Q: The target is an NTF2 domain-containing protein from Postia placenta, and the binder is a 68-residue minibinder.

Target sequence: MSEPLRPVVLTLTAWMEDRLKAIYSATTAAAFDEAFDAFLAKHAHITVNGKQLSREHYKQHLRKEKNDELSAKVTISDTVEVPANSAKPSNAGNVGVFFTAAITNHLIKTSNVNSSLNVMYVVSSGVFRNGTY

Starting binder: NPPPSLYLYQFRKKDNGEDVDEDDKEIFSLQKKLAKKKGKKYYEIMKKIQGIEDKKEIKKILKKALKQ

Predicted structure:
């Protein structure tokens, strides 16, 4: 019996990729809210292009990008992952992804969003926030 | 559970493509080069620039980090 046959414990990078794809592919408000809330917690610290945003402003920003969306394709070009503990790499760490989201609307026009996106995952139980003790 | 901190630097390209910001293209390229170099150094630098809006300052920091 091989360890690869068990349900795969997602790497932090694979989990982040899955969440990004869920966010961009969502075509209803309910699906988008579910994906976004699973990706980014209520107290997240968010910086976009050097400006700090509230969680709601960031959520609205993504909603506007997806306005009138028929479909979306996320293509990830590069990733970087630094686990907090190499012995338990799926628990916590830093992940960066470089991706393009190609969003096609119902007029069959496609817009592209290129991004470098960096996050820090923390241990779920007894968890410390980024920069908070 | 508290979520991960999110840092996002976006370069946006529309269907008309004409308004590509060359500073944004260079910054994106420099970030990719740094990411390939070292993961830990990449995060130290990205954390340093996350609050900087001045693109010339961002480029200076990224270029310096790549030379080290």
């Amino acid at each position: 019996m091989s360890e690869p046959l068990r349900p795969v414990v997602l790497t932090l990078t694979a989990w982040m990729e899955d969440r990004l794809k869920a966010i961009y592919s969502a075509t209803t408000a309910a699906a988008f809210d579910e994906a976004f809330d699973a990706f980014l917690a209520k107290h997240a610290h968010i910086t976009v292009n050097g400006k700090q945003l509230s969680r709601e402003h960031y959520k609205q920003h993504l909603r506007k990008e997806k306005n009138d969306e028929l479909s979306a394709k996320v293509t990830i070009s590069d990733t970087v992952e630094v686990p907090a503990n190499s012995a338990k790499p799926s628990n916590a760490g830093n992940v960066g992804v470089f991706f393009t989201a190609a969003i096609t609307n119902h007029l069959i026009k496609t817009s592209n969003v290129n991004s470098s996106l960096n996050v820090m995952y923390v241990v779920s139980s007894g968890v410390f926030r980024n920069g908070t003790y | 559970n508290p979520p991960p901190s999110l840092y996002l630097y976006q370069f946006r390209k529309k269907d008309n493509g004409e308004d590509v910001d060359e500073d944004d293209k260079e910054i994106f390229s420099l970030q990719k080069k740094l990411a390939k170099k070292k993961g830990k150094k990449y995060y130290e630098i990205m954390k340093k620039i996350q609050g900087i809006e001045d693109k010339k300052e961002i480029k200076k920091i990224l270029k310096k980090a790549l030379k080290q």

How does the starting design sit?

A: The binder's strand pairs with the target's strand at H45 and T47. Its helices cover the target's sheet around V80, F98 and N118, and binder K32 forms a salt bridge with target D78. All structures and outcomes here are computational predictions, plausible but not measured.

Q: Would Y9R, D15E and G51N together make the binder better?

A: Probably, yes. On the binder's strand, Y9 only grazes target S116, whereas R9 pairs with its backbone and touches N49. In the loops, binder N51 gains a hydrogen bond to target H45, while E15 stays peripheral. No single substitution can take the credit, and all three carry forward.

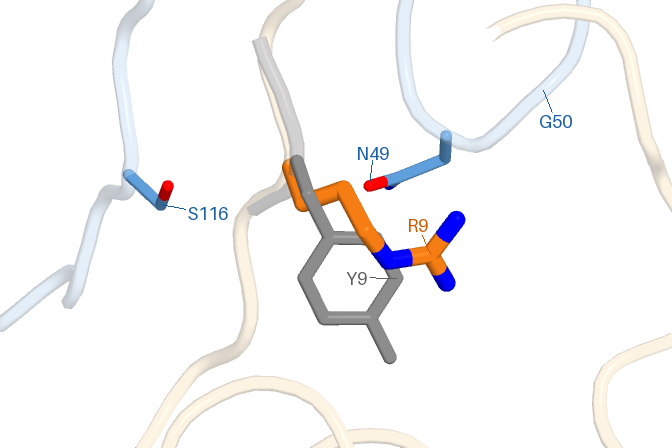
Y9R near target N49, G50 and S116, with the old side chain gray, the new one orange and target residues blue. In every panel, a dashed line is a polar contact in that particular model; a bond that most other predictions lack is treated as absent in the text.

Q: Quick sanity check on F28R: gain, loss, or wash?

A: A predicted wash, so F28 stays. In the binder's first helix, its ring lies against target F98 and N114 to S116. Arginine reaches toward the target backbone at D78 and V97, making hydrogen bonds that may offset losing the ring.

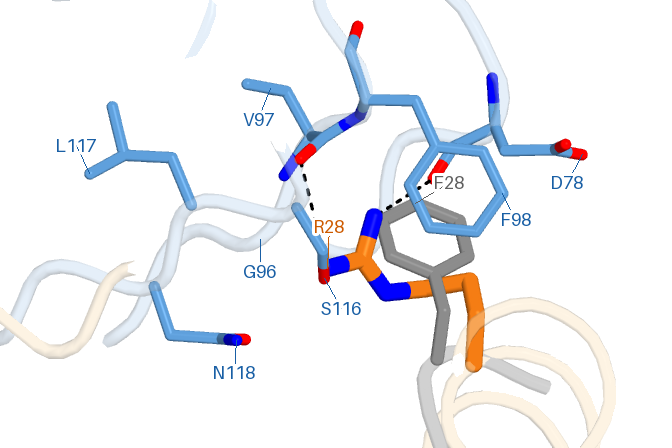
F28R near target D78, F98 and S116, with the old binder laid onto the new pose.

Q: If K13Y were the only difference from the best design so far, would binding remain the same?

A: No, it is predicted to increase. Binder K13 hardly reaches the target, but tyrosine rests against target N114 and hydrogen bonds to it, including backbone to backbone. Aromatic residues suit strands, so it may steady the pairing. K13Y carries forward.

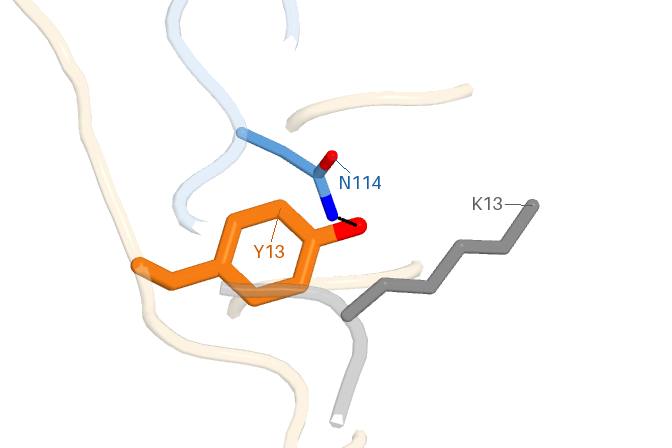
K13Y beside target N114, with the old binder laid onto the new pose.

Q: With Y13 in place, would you keep an F28R variant or drop it?

A: Drop it; predicted binding suffers badly. This time arginine contacts only target S115, giving up the ring's contacts with F98 and N114, and binder K32 loses its hydrogen bond to target S77. The earlier compensating bonds are absent, so this substitution seems to depend on its surroundings.

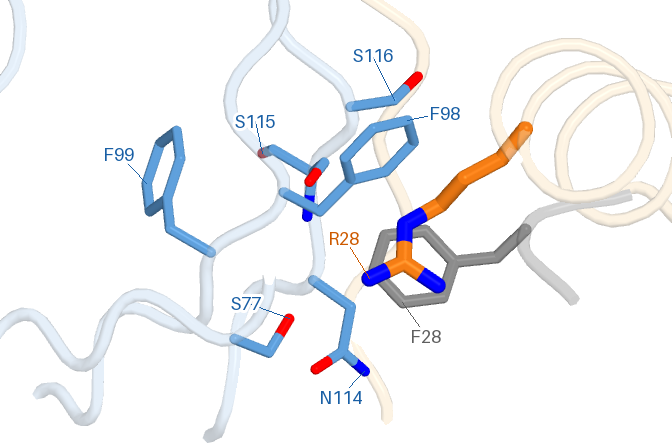
F28R near target F98, N114 and S115.

Q: Would N16D with F28L improve the binder?

A: Probably not; it looks unchanged, and neither is kept. Binder L28 retains target N114 and S115 but misses F98, while D16 loosens the loop's contact with target S111. A smaller hydrophobic residue seems tolerable at 28, at least in this pairing.

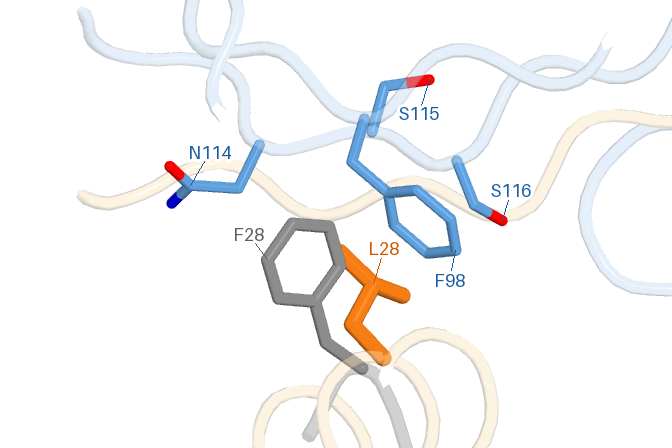
F28L near target F98, N114 and S115.

Q: Are Q10L and K32Y a gain, a loss, or a wash?

A: A predicted loss. On the binder's strand, leucine keeps the backbone pairing but cannot make Q10's hydrogen bonds to target Y58 and S115. Binder Y32 gives up the salt bridge to target D78 and the hydrogen bond to S77. Either loss of polar partners could be responsible.

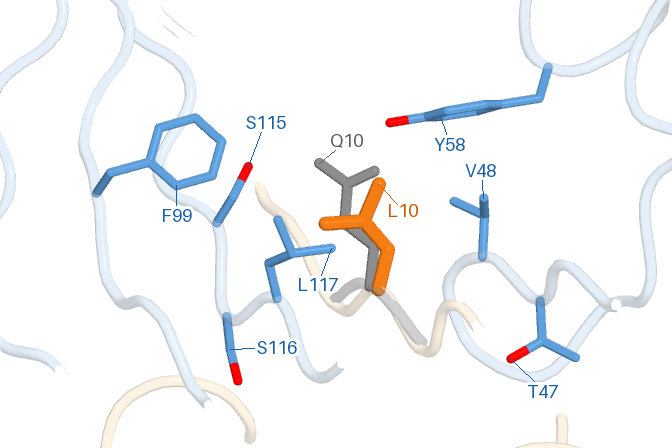
Q10L near target Y58, S115 and L117.

Q: If only Q10P and F11E changed, would binding hold steady?

A: No, it is expected to fall sharply. Proline has no backbone NH, and binder position 10 loses its pairing with target T47 and N49, along with its bonds to Y58 and S115. Binder E11 still pairs with target S116 but loses the ring's contact with N49. Disrupted strand pairing is a likely cause, though neither substitution is isolated.

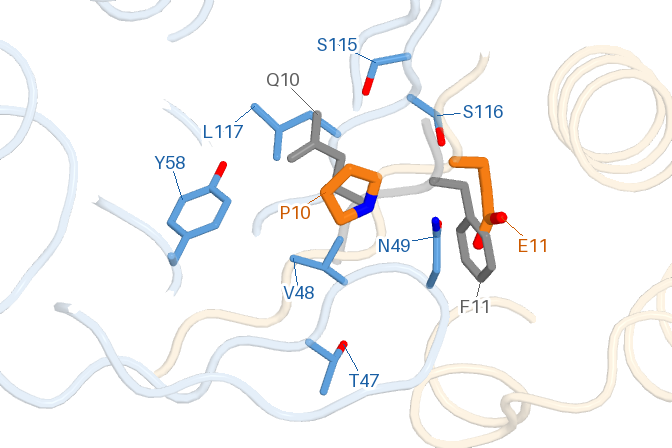
Q10P and F11E near target T47, N49, Y58 and S116.

Q: Would you keep P3L with Y7Q?

A: Either way; predicted binding doesn't shift, so the best design so far stands. Near the binder's N terminus, L3 adds target W15, Y121 and V123 to proline's contact with V122. Binder Q7 pairs with the backbone of target M120 but loses the contact with H45. The extra contacts bring no net benefit.

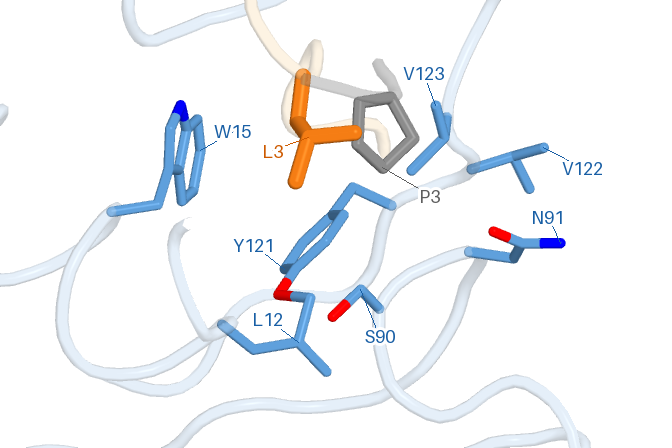
P3L near target W15, Y121, V122 and V123.

Q: Would F28W and Q31N make the binder better?

A: Probably not; it looks far worse. Binder W28 keeps phenylalanine's partners and adds a hydrogen bond to the backbone of target S115. The shorter N31 loses its bond to target S116, and binder K32 loses its bond to target S77. The bulkier ring may displace the helix, or asparagine may simply fall short.

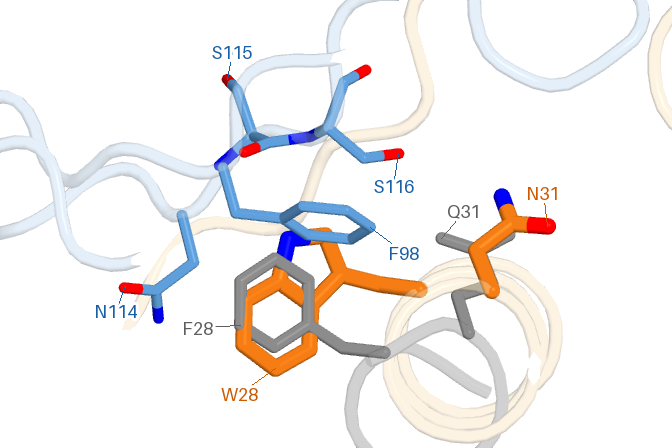
F28W and Q31N near target F98, S115 and S116.

Q: How about K14I with Y42S: gain, loss, or wash?

A: A loss, by prediction. In the binder's second helix, Y42 covers target V80 and F98 and hydrogen bonds to N118, whereas serine just brushes V80. On the strand, binder I14 trades target V113 for E65. Uncovering the hydrophobic patch plausibly contributes most.

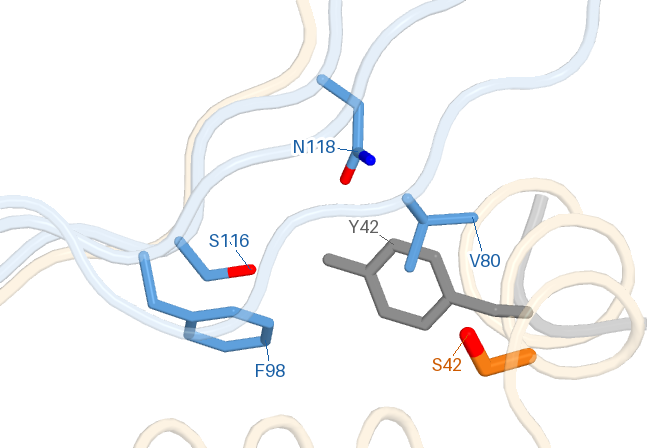
Y42S near target V80, F98 and N118.

Q: If K32R and Y43F were the only differences, would binding stay the same?

A: No, it is predicted to rise. By this stage binder Y43 touches only target N94, while phenylalanine settles against V80, V82, N94 to G96 and N118. Without a hydroxyl to accommodate, the ring may sit more easily on this largely nonpolar patch. Binder R32 keeps the salt bridge to target D78 but loses the bond to S77. Both carry forward.

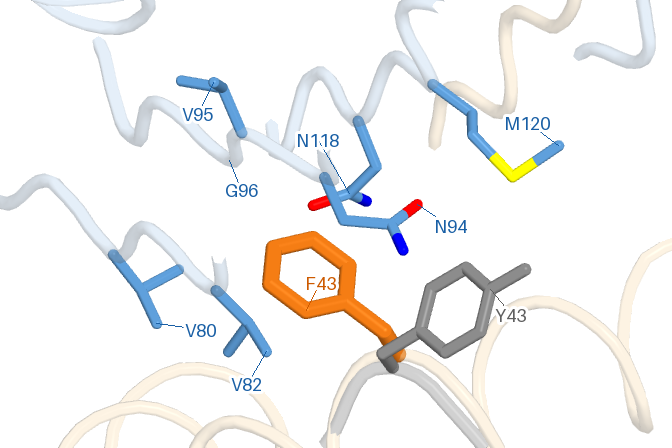
Y43F near target V80, V82 and N94 to G96.

Q: Keep or drop a design with N16Y, F43L and M46L?

A: Drop it; modelled binding weakens. Binder L43 retains only target V82 and N94, suggesting that leucine is too small for the patch. Binder L46 moves closer to target N118, but Y16 loses the loop's hydrogen bond to the backbone of target N112, so the cost may be shared.

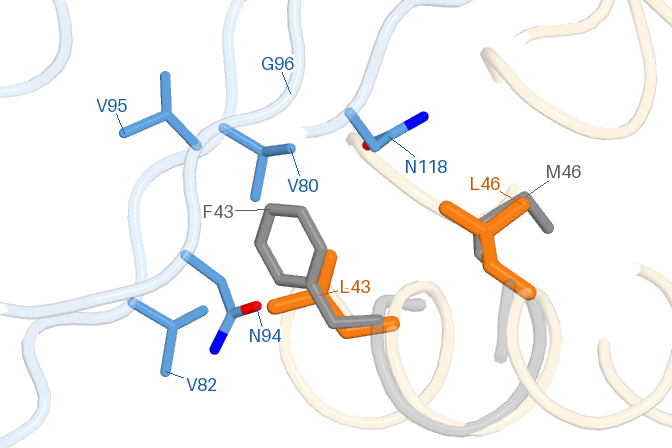
F43L and M46L near target V80, V82, N94 and N118.

Q: Would N1D, K36I and F43Y help?

A: Probably not; the design looks worse. Binder Y43 again touches only target N94, consistent with phenylalanine fitting better. However, binder I36 also loses a salt bridge to target D78, and D1 lets go of target W15, so tyrosine cannot take all the blame.

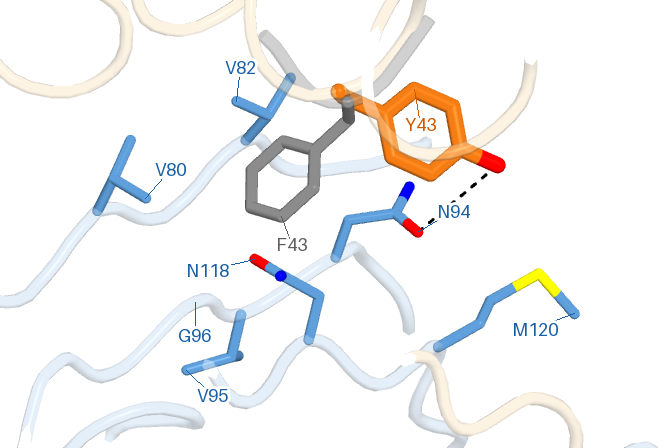
F43Y near target V80, V82 and N94.

Q: Is F11T alone a gain, a loss, or a wash?

A: A predicted loss. Both binder residues pair with the backbone of target S116, so the local contacts don't explain it. Elsewhere, binder S5 and R9 lose backbone bonds to target A41 and N118, hinting that the ring helps position the strand.

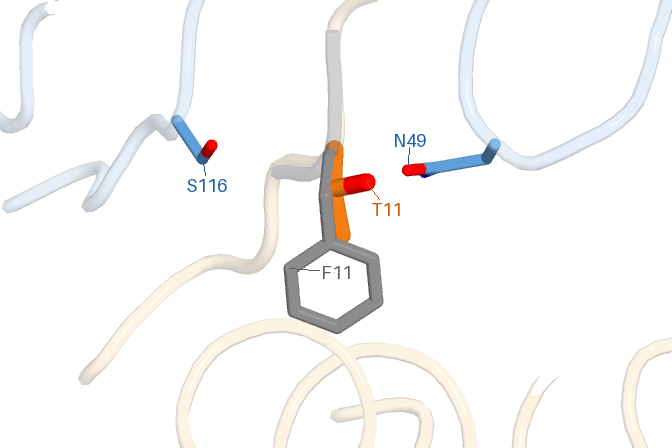
F11T near target N49 and S116.

Q: With just S5A, L6I and Y13F changed, would binding remain the same?

A: Yes, it is expected to stay about level, and none is kept. Binder A5 and F13 lose side-chain hydrogen bonds to target F39 and N114 respectively, while I6 adds contact with target M120. All three preserve their backbone pairing, which suggests it matters more than the hydroxyls.

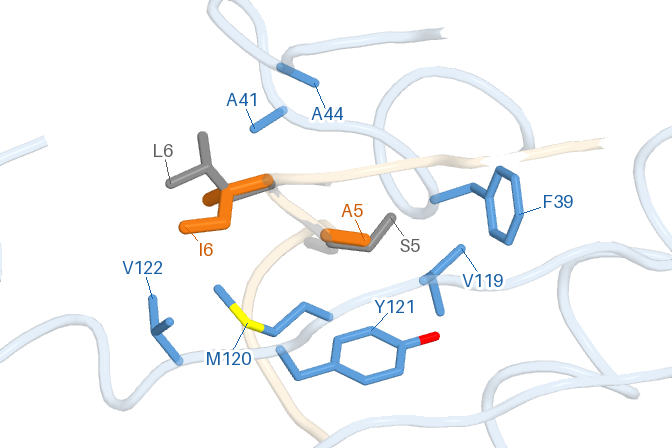
S5A and L6I near target F39, A41, M120 and V122.

Q: Would you keep or drop L8Q, F11H and R32S?

A: Drop them; predicted binding suffers, and the pose shifts. Binder L8 sits among the target's hydrophobic F39, L40, I46, Y58, L117 and V119. Q8 instead takes the partners Q10 had, and binder H11 pairs with target N114 in place of S116, as though the strand has slipped by two residues. Binder S32 also loses the salt bridge to target D78.

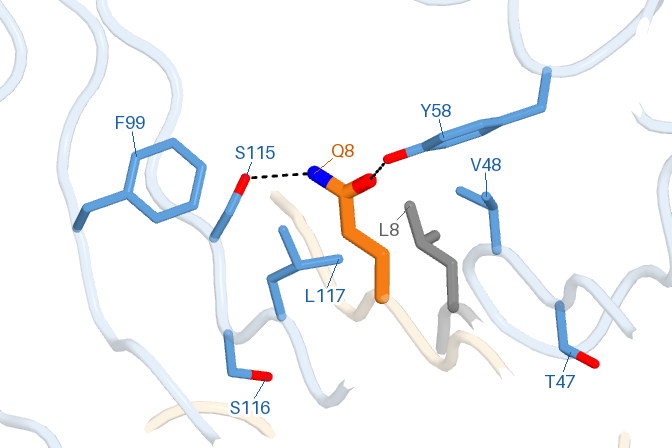
L8Q near target T47, Y58, S115 and L117, with the old binder laid onto the new pose.

Q: Which design is best overall?

A: The one carrying Y9R, K13Y, D15E, K32R, Y43F and G51N. It is predicted to bind far better than the start, with a confidently modelled interface.

Final binder: NPPPSLYLRQFRYKENGEDVDEDDKEIFSLQRKLAKKKGKKYFEIMKKIQNIEDKKEIKKILKKALKQ

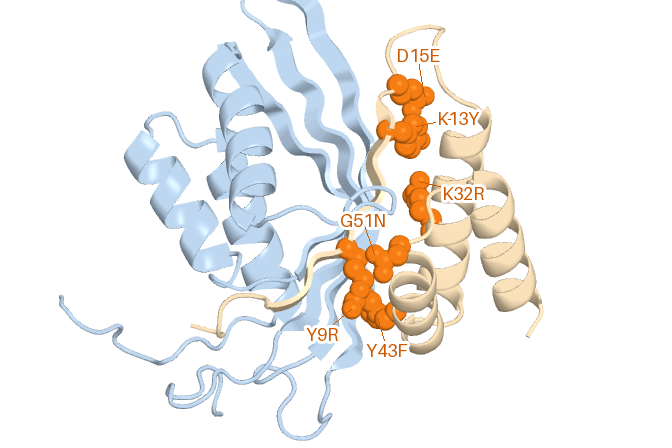
The final complex, with the target pale blue, the binder pale orange and side chains that differ from the start as orange spheres.

Q: What does this target want from a binder?

A: The predictions favor a binder strand that pairs with target H45 to N49 on one side and N112 to M120 on the other. Along it, they favor leucine at 8 for the hydrophobic pocket, glutamine at 10 for target Y58 and S115, and aromatic residues at 11 and 13.

On the binder's helices, they favor phenylalanine or perhaps leucine at 28, glutamine at 31 for target S116, and positive charges at 32 and 36 for target D78. Tyrosine at 42 and phenylalanine at 43 suit the patch around target V80.

They disfavor threonine at 11 and, once Y13 is present, arginine at 28. Proline within the strand, a polar residue at 8, tryptophan at 28 and smaller residues at 42 or 43 also look best avoided, though that evidence comes from combined substitutions.